Researcher: The target's only tryptophan lies on a strand beside its C-terminal helix, at the site this antibody Fv addresses. The target is a glutaredoxin domain-containing protein from an unclassified Corynebacterium.

Target sequence: MTYHATVYSAPGCQRCRITALQLQKMGVDTTTVQIADHPDKAADMRARGELTLPLVEVSDEDGERFRWTDMRKDNLDALKALVNT

Starting Fv: VH: QVQLQQPGAELVRPGASVKLSCKASGYDSTIYFMNWFKQRPDQGLEWIGRIIYVLEYIHYNQKFKDKAILTVDRSSSTAYMQLSSLTSEDSAVYYCTREDIGDDLPEPQDYWGQGTSVTVSS VL: DVVMTQTPLSLPVSLGDQASISCRSSQTHVSSDGNTYLHWYLQKPGQSPKLLIYKVSNRYSGVPDRFSGSGSGTDFTLKISRVEAEDLGVYFCSQDSIKSITFGGGTKLEIK

Co-folded model of the target and the binder:
């Protein structure tokens, strides 16, 4: 199973940079974009009460997707386990 | 030892919804799939779907995509399956199972709940 | 997608007999790790299924050595060298992948 991650970031976001590096280290194809260029994503975060970047969206090769916000070690550990399966 | 606790029976009316629970006990912090199966006496075992605990990453059998919704509650170590628009075809025993993911397990883990018998009746 | 066909549907035996159950897959997925995730389960009346054999031929912990699994490609076999009363029930094969799990229709092992 191959995975692609999009990390929605902002200037100076250290949690975003650390998250993207961790994803790359585990072998996930990772794209970092600016949240400012995606106002629909920012609006969706606000609607969910999610106020902290990064927003991480992950898709598999079949188009199934999951997402989280903020820096989450447990989510990174779980994705790392999936990649190594 | 990991145990999966399911309620024994649910009696529900046609057209209603039911939310089945599967509570893990004796669990440590291993990453795992929670799978759900349907068993009717005349049709064997059908896989409904799986959810990865933590990520809410879900795979559904396409047959059940409009029937079942899988969720987890991390705080209570409980997985849920909601079945909607119930008919007599939904009367079955529903099992949850746990499939551990992790480094270097020597053999698979074989954790099954005892099943919930759902009866859809007027 | 994948169809698992078990034969026979019912297998009457005498205690002490050898039993053989067949499982045929419409296609077998060999995982990227080179393994075939073909498993065998026994379900006794009123109980959940219990794993017997995993990845074609590996006995699960606590399973007696009278149980053996074999096969490759699309054809797989479970054998019981000497059937005991505790072996009675319904046997299922499964093919597991990361995206799906498919079970065979089952084989009921019962005493003549």
């Amino acid at each position: 199973m191959t995975y692609h991650a999009t990390v929605y970031s902002a200037p100076g976001c250290q949690r975003c940079r650390i998250t993207a590096l961790q994803l790359q280290k585990m072998g996930v194809d990772t794209t970092t974009v600016q949240i400012a260029d995606h106002p629909d994503k920012a609006a969706d975060m606000r609607a969910r009460g999610e106020l902290t970047l990064p927003l991480v969206e992950v898709s598999d090769e079949d188009g199934e997707r999951f997402r989280w916000t903020d820096m989450r070690k447990d989510n990174l550990d779980a994705l790392k386990a999936l990649v190594n399966t | 030892q990991v145990q999966l606790q399911q309620p024994g029976a649910e009696l529900v009316r046609p057209g209603a919804s039911v939310k089945l629970s599967c509570k893990a006990s004796g669990y440590d912090s291993t990453i795992y799939f929670m799978n759900w199966f349907k068993q009717r006496p005349d049709q064997g075992l059908e896989w409904i779907g799986r959810i990865i605990y933590v990520l809410e990453y879900i795979h559904y059998n396409q047959k059940f995509k409009d029937k079942a919704i899988l969720t987890v509650d991390r705080s209570s170590s409980t997985a849920y399956m909601q079945l909607s628009s119930l008919t007599s075809e939904d009367s079955a025993v529903y099992y949850c199972t746990r499939e551990d993911i992790g480094d270097d397990l020597p053999e698979p883990q074989d954790y099954w709940g005892q099943g919930t018998s759902v009866t859809v009746s007027s | 997608d994948v169809v698992m066909t078990q034969t026979p549907l019912s297998l009457p035996v005498s205690l002490g007999d050898q039993a053989s159950i067949s499982c045929r897959s419409s296609q077998t997925h060999v995982s990227s790790d080179g393994n075939t995730y073909l498993h065998w389960y026994l379900q006794k009346p009123g109980q959940s299924p219990k794993l017997l054999i995993y990845k074609v031929s590996n006995r699960y912990s606590g399973v007696p050595d009278r149980f053996s699994g074999s096969g490759s490609g699309t054809d797989f076999t479970l054998k019981i060298s000497r059937v005991e009363a505790e072996d009675l029930g319904v046997y299922f094969c499964s093919q597991d992948s990361i995206k799906s799990i498919t079970f065979g229709g089952g084989t009921k092992l019962e005493i003549k």

Modeller: Every structure and binding effect here is a computed estimate, and none is measured. H: and L: mark the antibody's heavy and light chains, each numbered sequentially, and unprefixed residues are the target's.

Researcher: The first step is H:I52V, in CDR-H2, where the isoleucine rests against L82. True or false: the variant outperforms the start.

Modeller: True, in the prediction, so it becomes the parent sequence. Valine still meets L82. Perhaps the smaller side chain fits the helix more comfortably.

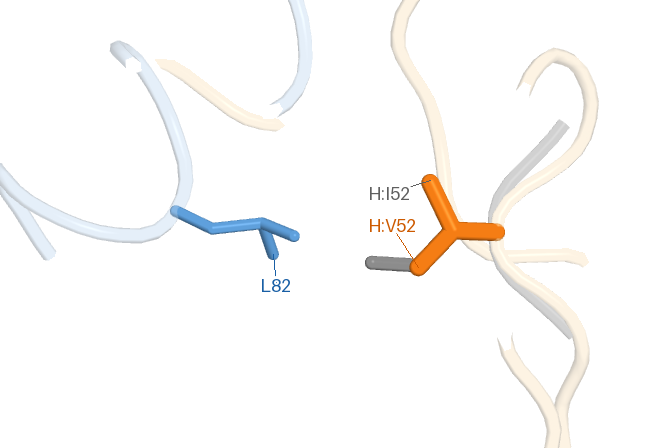
H:I52V beside L82, with the old side chain gray, the new one orange and target residues blue. Throughout, dashed lines are the polar contacts of just the one model drawn; the text counts only contacts that most of the models share.

Researcher: H:V54 lies against D74. Predict the consequence of H:V54D for target engagement.

Modeller: Probably much weaker engagement, and the parent stays. No reliable pose emerges, plausibly because the new carboxylate repels D74.

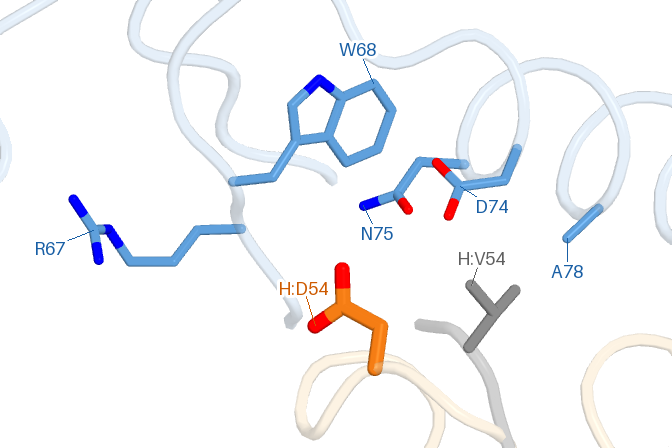
H:V54D laid onto the earlier pose, with W68, D74 and N75.

Researcher: H:L55 contacts F66, W68, N75 and A78, while L:I98 grazes M1, L82 and T85. Classify the effect of H:L55G+L:I98L on binding.

Modeller: Greatly decreased, as modelled, with no dependable pose. Glycine would empty a largely hydrophobic pocket, though the substitutions cannot be judged separately.

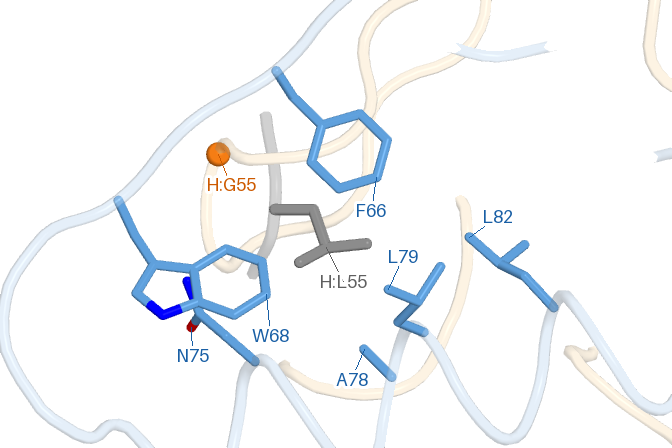
H:L55G laid onto the earlier pose, with F66, W68 and A78.

Researcher: H:Y57 touches Y3, F66 and L82 and hydrogen-bonds to D60; L:S32 brushes T85. Should I expect H:Y57K+L:S32G to leave binding intact, or change it?

Modeller: Expect a change, much for the worse. The complex has no trustworthy arrangement. Lysine might pair with D60, but losing the ring among those hydrophobic neighbours is the likelier problem.

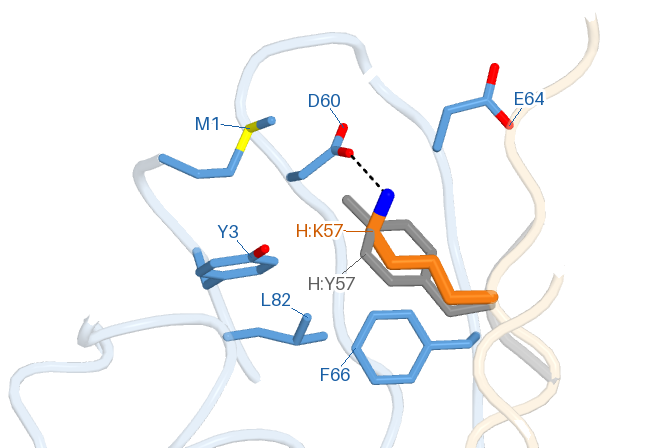
H:Y57K with Y3, D60, F66 and L82.

Researcher: H:T30 has no consistent contact, and L:S32 skims T85. True or false: H:T30N+L:S32A beats the parent.

Modeller: True, as predicted, and both carry forward. Neither position gains a contact, although L:I98 now rests on M1. The contacts do not really explain the gain.

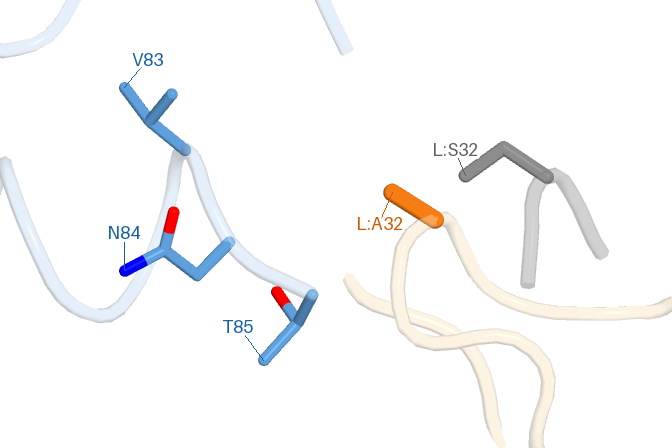
L:S32A near V83, N84 and T85.

Researcher: H:I31 meets D77 and A78. In CDR-H3, H:D103 grazes N84 and H:P106 has no lasting contact. What does H:I31V+H:D103P+H:P106K do to engagement?

Modeller: It probably strengthens it, and this becomes the parent. H:V31 adds D74, H:P103 settles against D77, and H:K106 remains uninvolved. L:D33 gains a backbone hydrogen bond with N84, while H:H59 loses its bond to D60. A less acidic loop may suit this acidic helix, but no substitution can claim the credit alone.

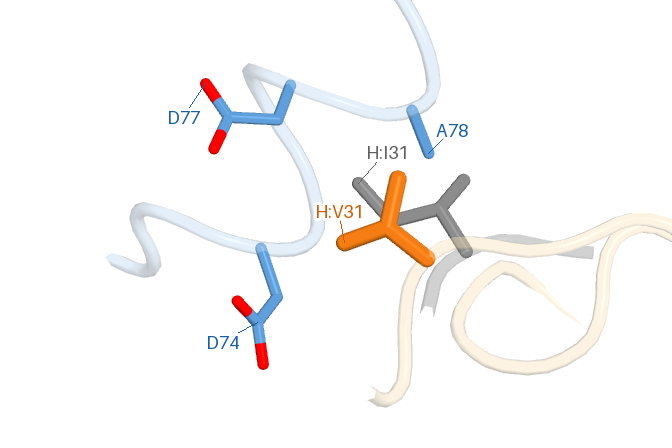
H:I31V with D74, D77 and A78.

Researcher: H:Y57 still contacts Y3, F66 and L82 and bonds to D60. Is binding increased, decreased or unchanged by H:Y57L?

Modeller: Sharply decreased, by prediction. Leucine reaches only E64 and F66. New contacts form elsewhere, but L:K99 loses its salt bridge to E61. This single substitution suggests that hydrophobicity is not enough without tyrosine's ring and hydroxyl.

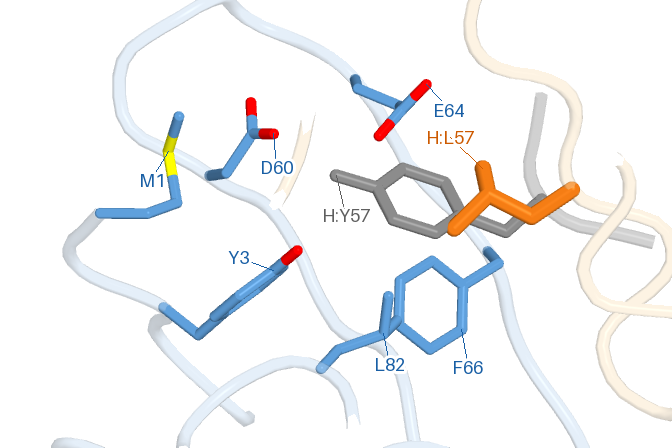
H:Y57L with Y3, D60, E64, F66 and L82.

Researcher: H:M34 makes no regular contact, and L:S31 lies against T85. Should H:M34V+L:S31N leave binding intact?

Modeller: It is expected to improve it, so both join the parent. H:V34 stays out of contact. L:N31 and the L:A32 backbone hydrogen-bond to the T85 backbone, and L:Y37 closes in, while the L:D33 bond to N84 and the L:I98 contact with L82 go. CDR-L1 seems to hold the target's end better, though H:V34 could help indirectly.

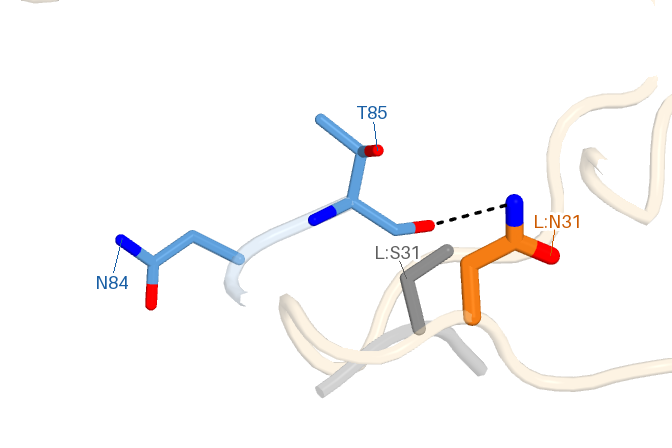
L:S31N with N84 and T85.

Researcher: H:L55 sits by F66 and W68, H:Y57 by Y3 and D60, and L:I98 on T85. True or false: H:L55Y+H:Y57W+L:I98Q outperforms the parent.

Modeller: False, it is predicted to fall far short, with no credible pose. Two enlarged side chains may crowd the groove between strands and helix, and the glutamine may contribute.

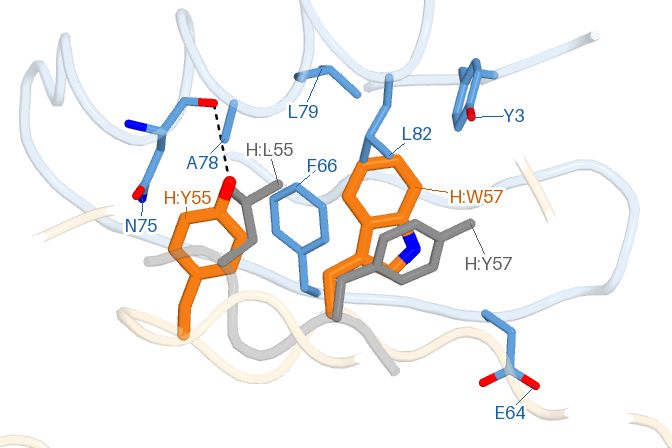
H:L55Y and H:Y57W with Y3, F66, A78 and L82.

Researcher: In the current parent, H:N30 hydrogen-bonds to D74, and L:N31 to the T85 backbone. Predict the consequence of H:N30S+L:N31Q.

Modeller: Probably far weaker engagement. Serine loses D74, glutamine only brushes T85, and H:P103 and L:Y37 lose their contacts with D77 and T85. Both bonds seem to depend on asparagine's reach.

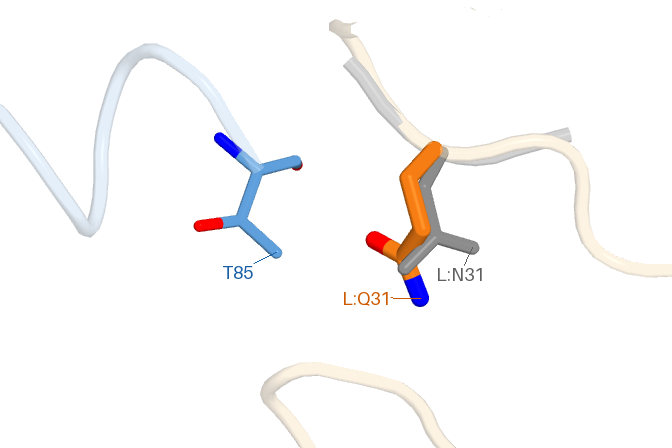
L:N31Q beside T85.

Researcher: H:N30 bonds to D74, and L:I98 touches T85. How would you classify H:N30T+L:I98V?

Modeller: Predicted binding is greatly decreased. Both contacts survive, but threonine makes no hydrogen bond, and H:V31, H:V54 and H:P103 each lose some hold on the helix. That again points to H:N30, without clearing L:I98V.

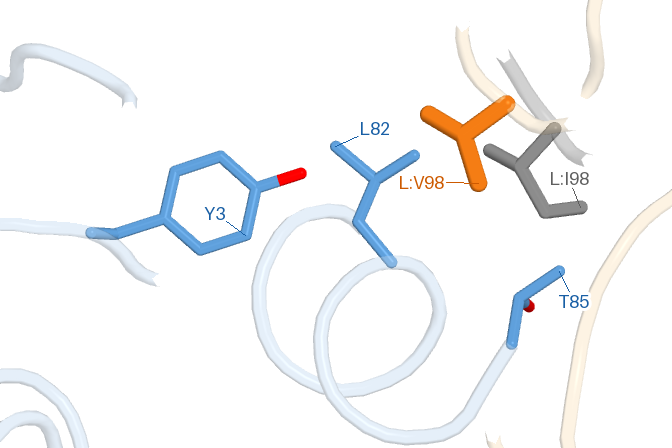
L:I98V with Y3, L82 and T85.

Researcher: H:V54 covers D74 and N75, and H:L55 reaches F66 and W68. Should I expect H:V54R+H:L55H to change binding?

Modeller: Yes, much for the worse in the model. The antibody adopts a different pose, where neither new residue keeps a contact. Arginine might complement D74, but these larger, polar side chains apparently do not fit.

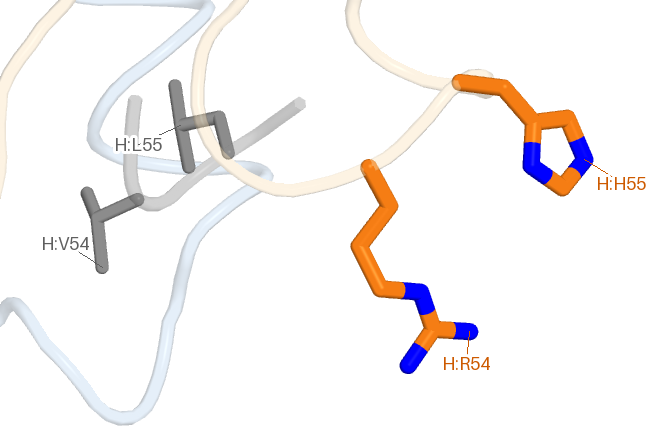
H:V54R and H:L55H, with the old binder laid onto the new pose and no target residue near enough to draw.

Researcher: H:L55 and H:Y57 both touch F66, with W68 and D60 among their respective partners. True or false: H:L55S+H:Y57R does better than the parent.

Modeller: False, it is predicted to do far worse, and no convincing pose forms. Polar replacements presumably leave the hydrophobic patch poorly covered.

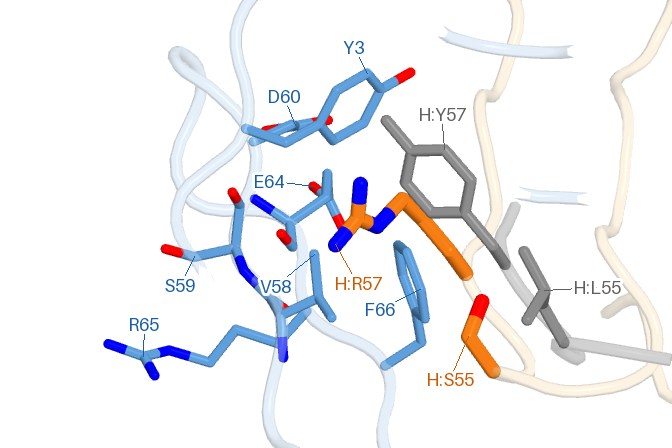
H:L55S and H:Y57R laid onto the earlier pose, with Y3, D60, E64 and F66.

Researcher: H:L55 spans F66, W68, N75 and A78, and L:D33 just reaches N84. What do you predict for H:L55V+L:D33E?

Modeller: Probably much weaker engagement. Valine keeps F66 and N75 but appears too short for W68 and A78. Glutamate still only grazes N84, and CDR-L1 loses its hydrogen bonds to T85, so either substitution could matter.

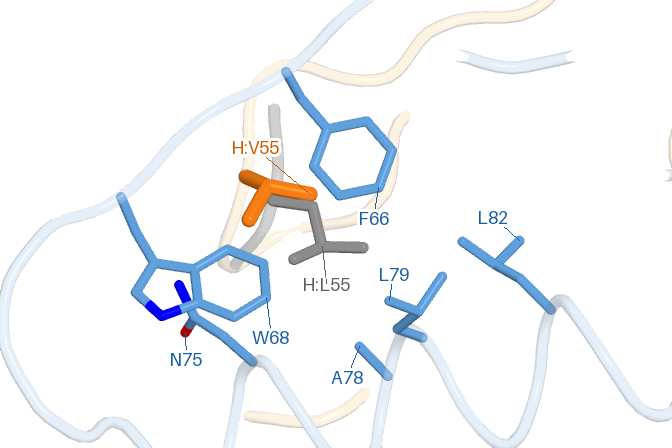
H:L55V with F66, W68, N75 and A78.

Researcher: L:K99, in CDR-L3, touches M1 and forms salt bridges with E61 and D62. Classify the effect of L:K99D.

Modeller: Steeply decreased, as computed, with no reliable pose. Reversing the charge likely turns attraction to this acidic loop into repulsion.

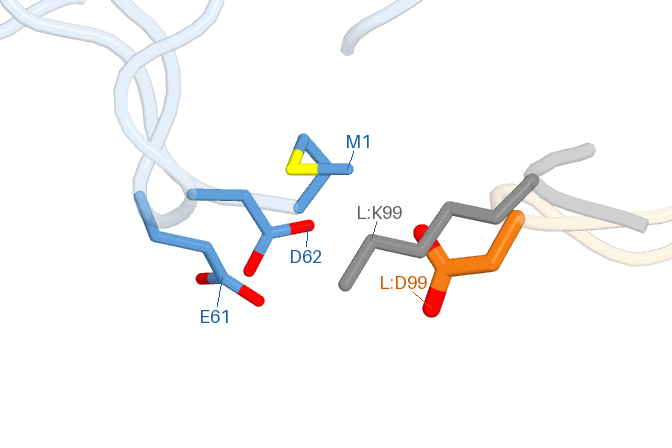
L:K99D laid onto the earlier pose, with M1, E61 and D62.

Researcher: H:V31 contacts D74, D77 and A78, and L:D33 skims N84. Should H:V31L+L:D33E leave binding intact, or change it?

Modeller: It should change it for the worse, though the predicted loss is milder. Leucine misses D74, H:P103 leaves D77, and H:R74 nears the like-charged R72. Glutamate still brushes N84. L:N31 loses its T85 bond, as in the other L:D33E variant, hinting that glutamate disturbs CDR-L1.

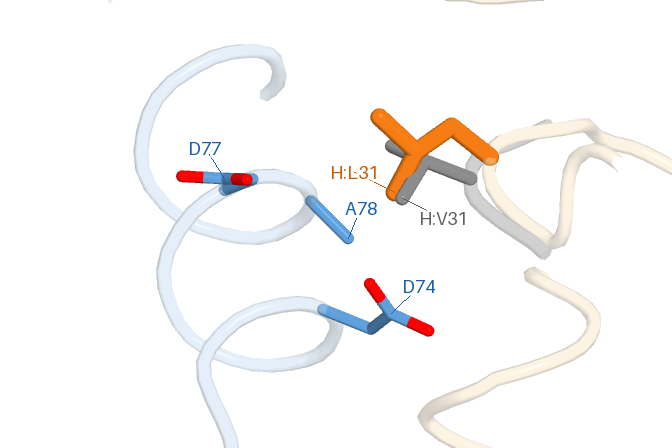
H:V31L with D74, D77 and A78.

Researcher: Which design comes out best?

Modeller: The one carrying H:T30N+H:I31V+H:M34V+H:I52V+H:D103P+H:P106K+L:S31N+L:S32A. It is predicted to bind far better than the start, with a confidently modelled interface.

Final Fv: VH: QVQLQQPGAELVRPGASVKLSCKASGYDSNVYFVNWFKQRPDQGLEWIGRIVYVLEYIHYNQKFKDKAILTVDRSSSTAYMQLSSLTSEDSAVYYCTREDIGPDLKEPQDYWGQGTSVTVSS VL: DVVMTQTPLSLPVSLGDQASISCRSSQTHVNADGNTYLHWYLQKPGQSPKLLIYKVSNRYSGVPDRFSGSGSGTDFTLKISRVEAEDLGVYFCSQDSIKSITFGGGTKLEIK

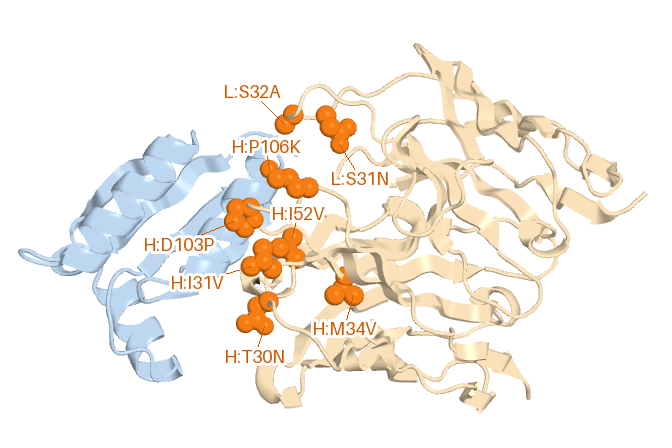
The final complex, with the target pale blue, the binder pale orange and side chains that differ from the start as orange spheres.

Researcher: What does this target want from a binder?

Modeller: The predictions favor a closely fitted hydrophobic centre: leucine at H:55 against F66 and W68, and tyrosine at H:57 covering Y3, F66 and L82 while bonding to D60. Along the helix they favor compact valines at H:31, H:52 and H:54. At the edges they favor asparagine at H:30 for D74, asparagine at L:31 for the T85 backbone, and lysine at L:99 for E61 and D62.

They disfavor acidic side chains at H:54 and L:99, which face the target's own acids. Every variant replacing H:L55, H:Y57 or either asparagine also fares badly, although most of that evidence comes from combined substitutions.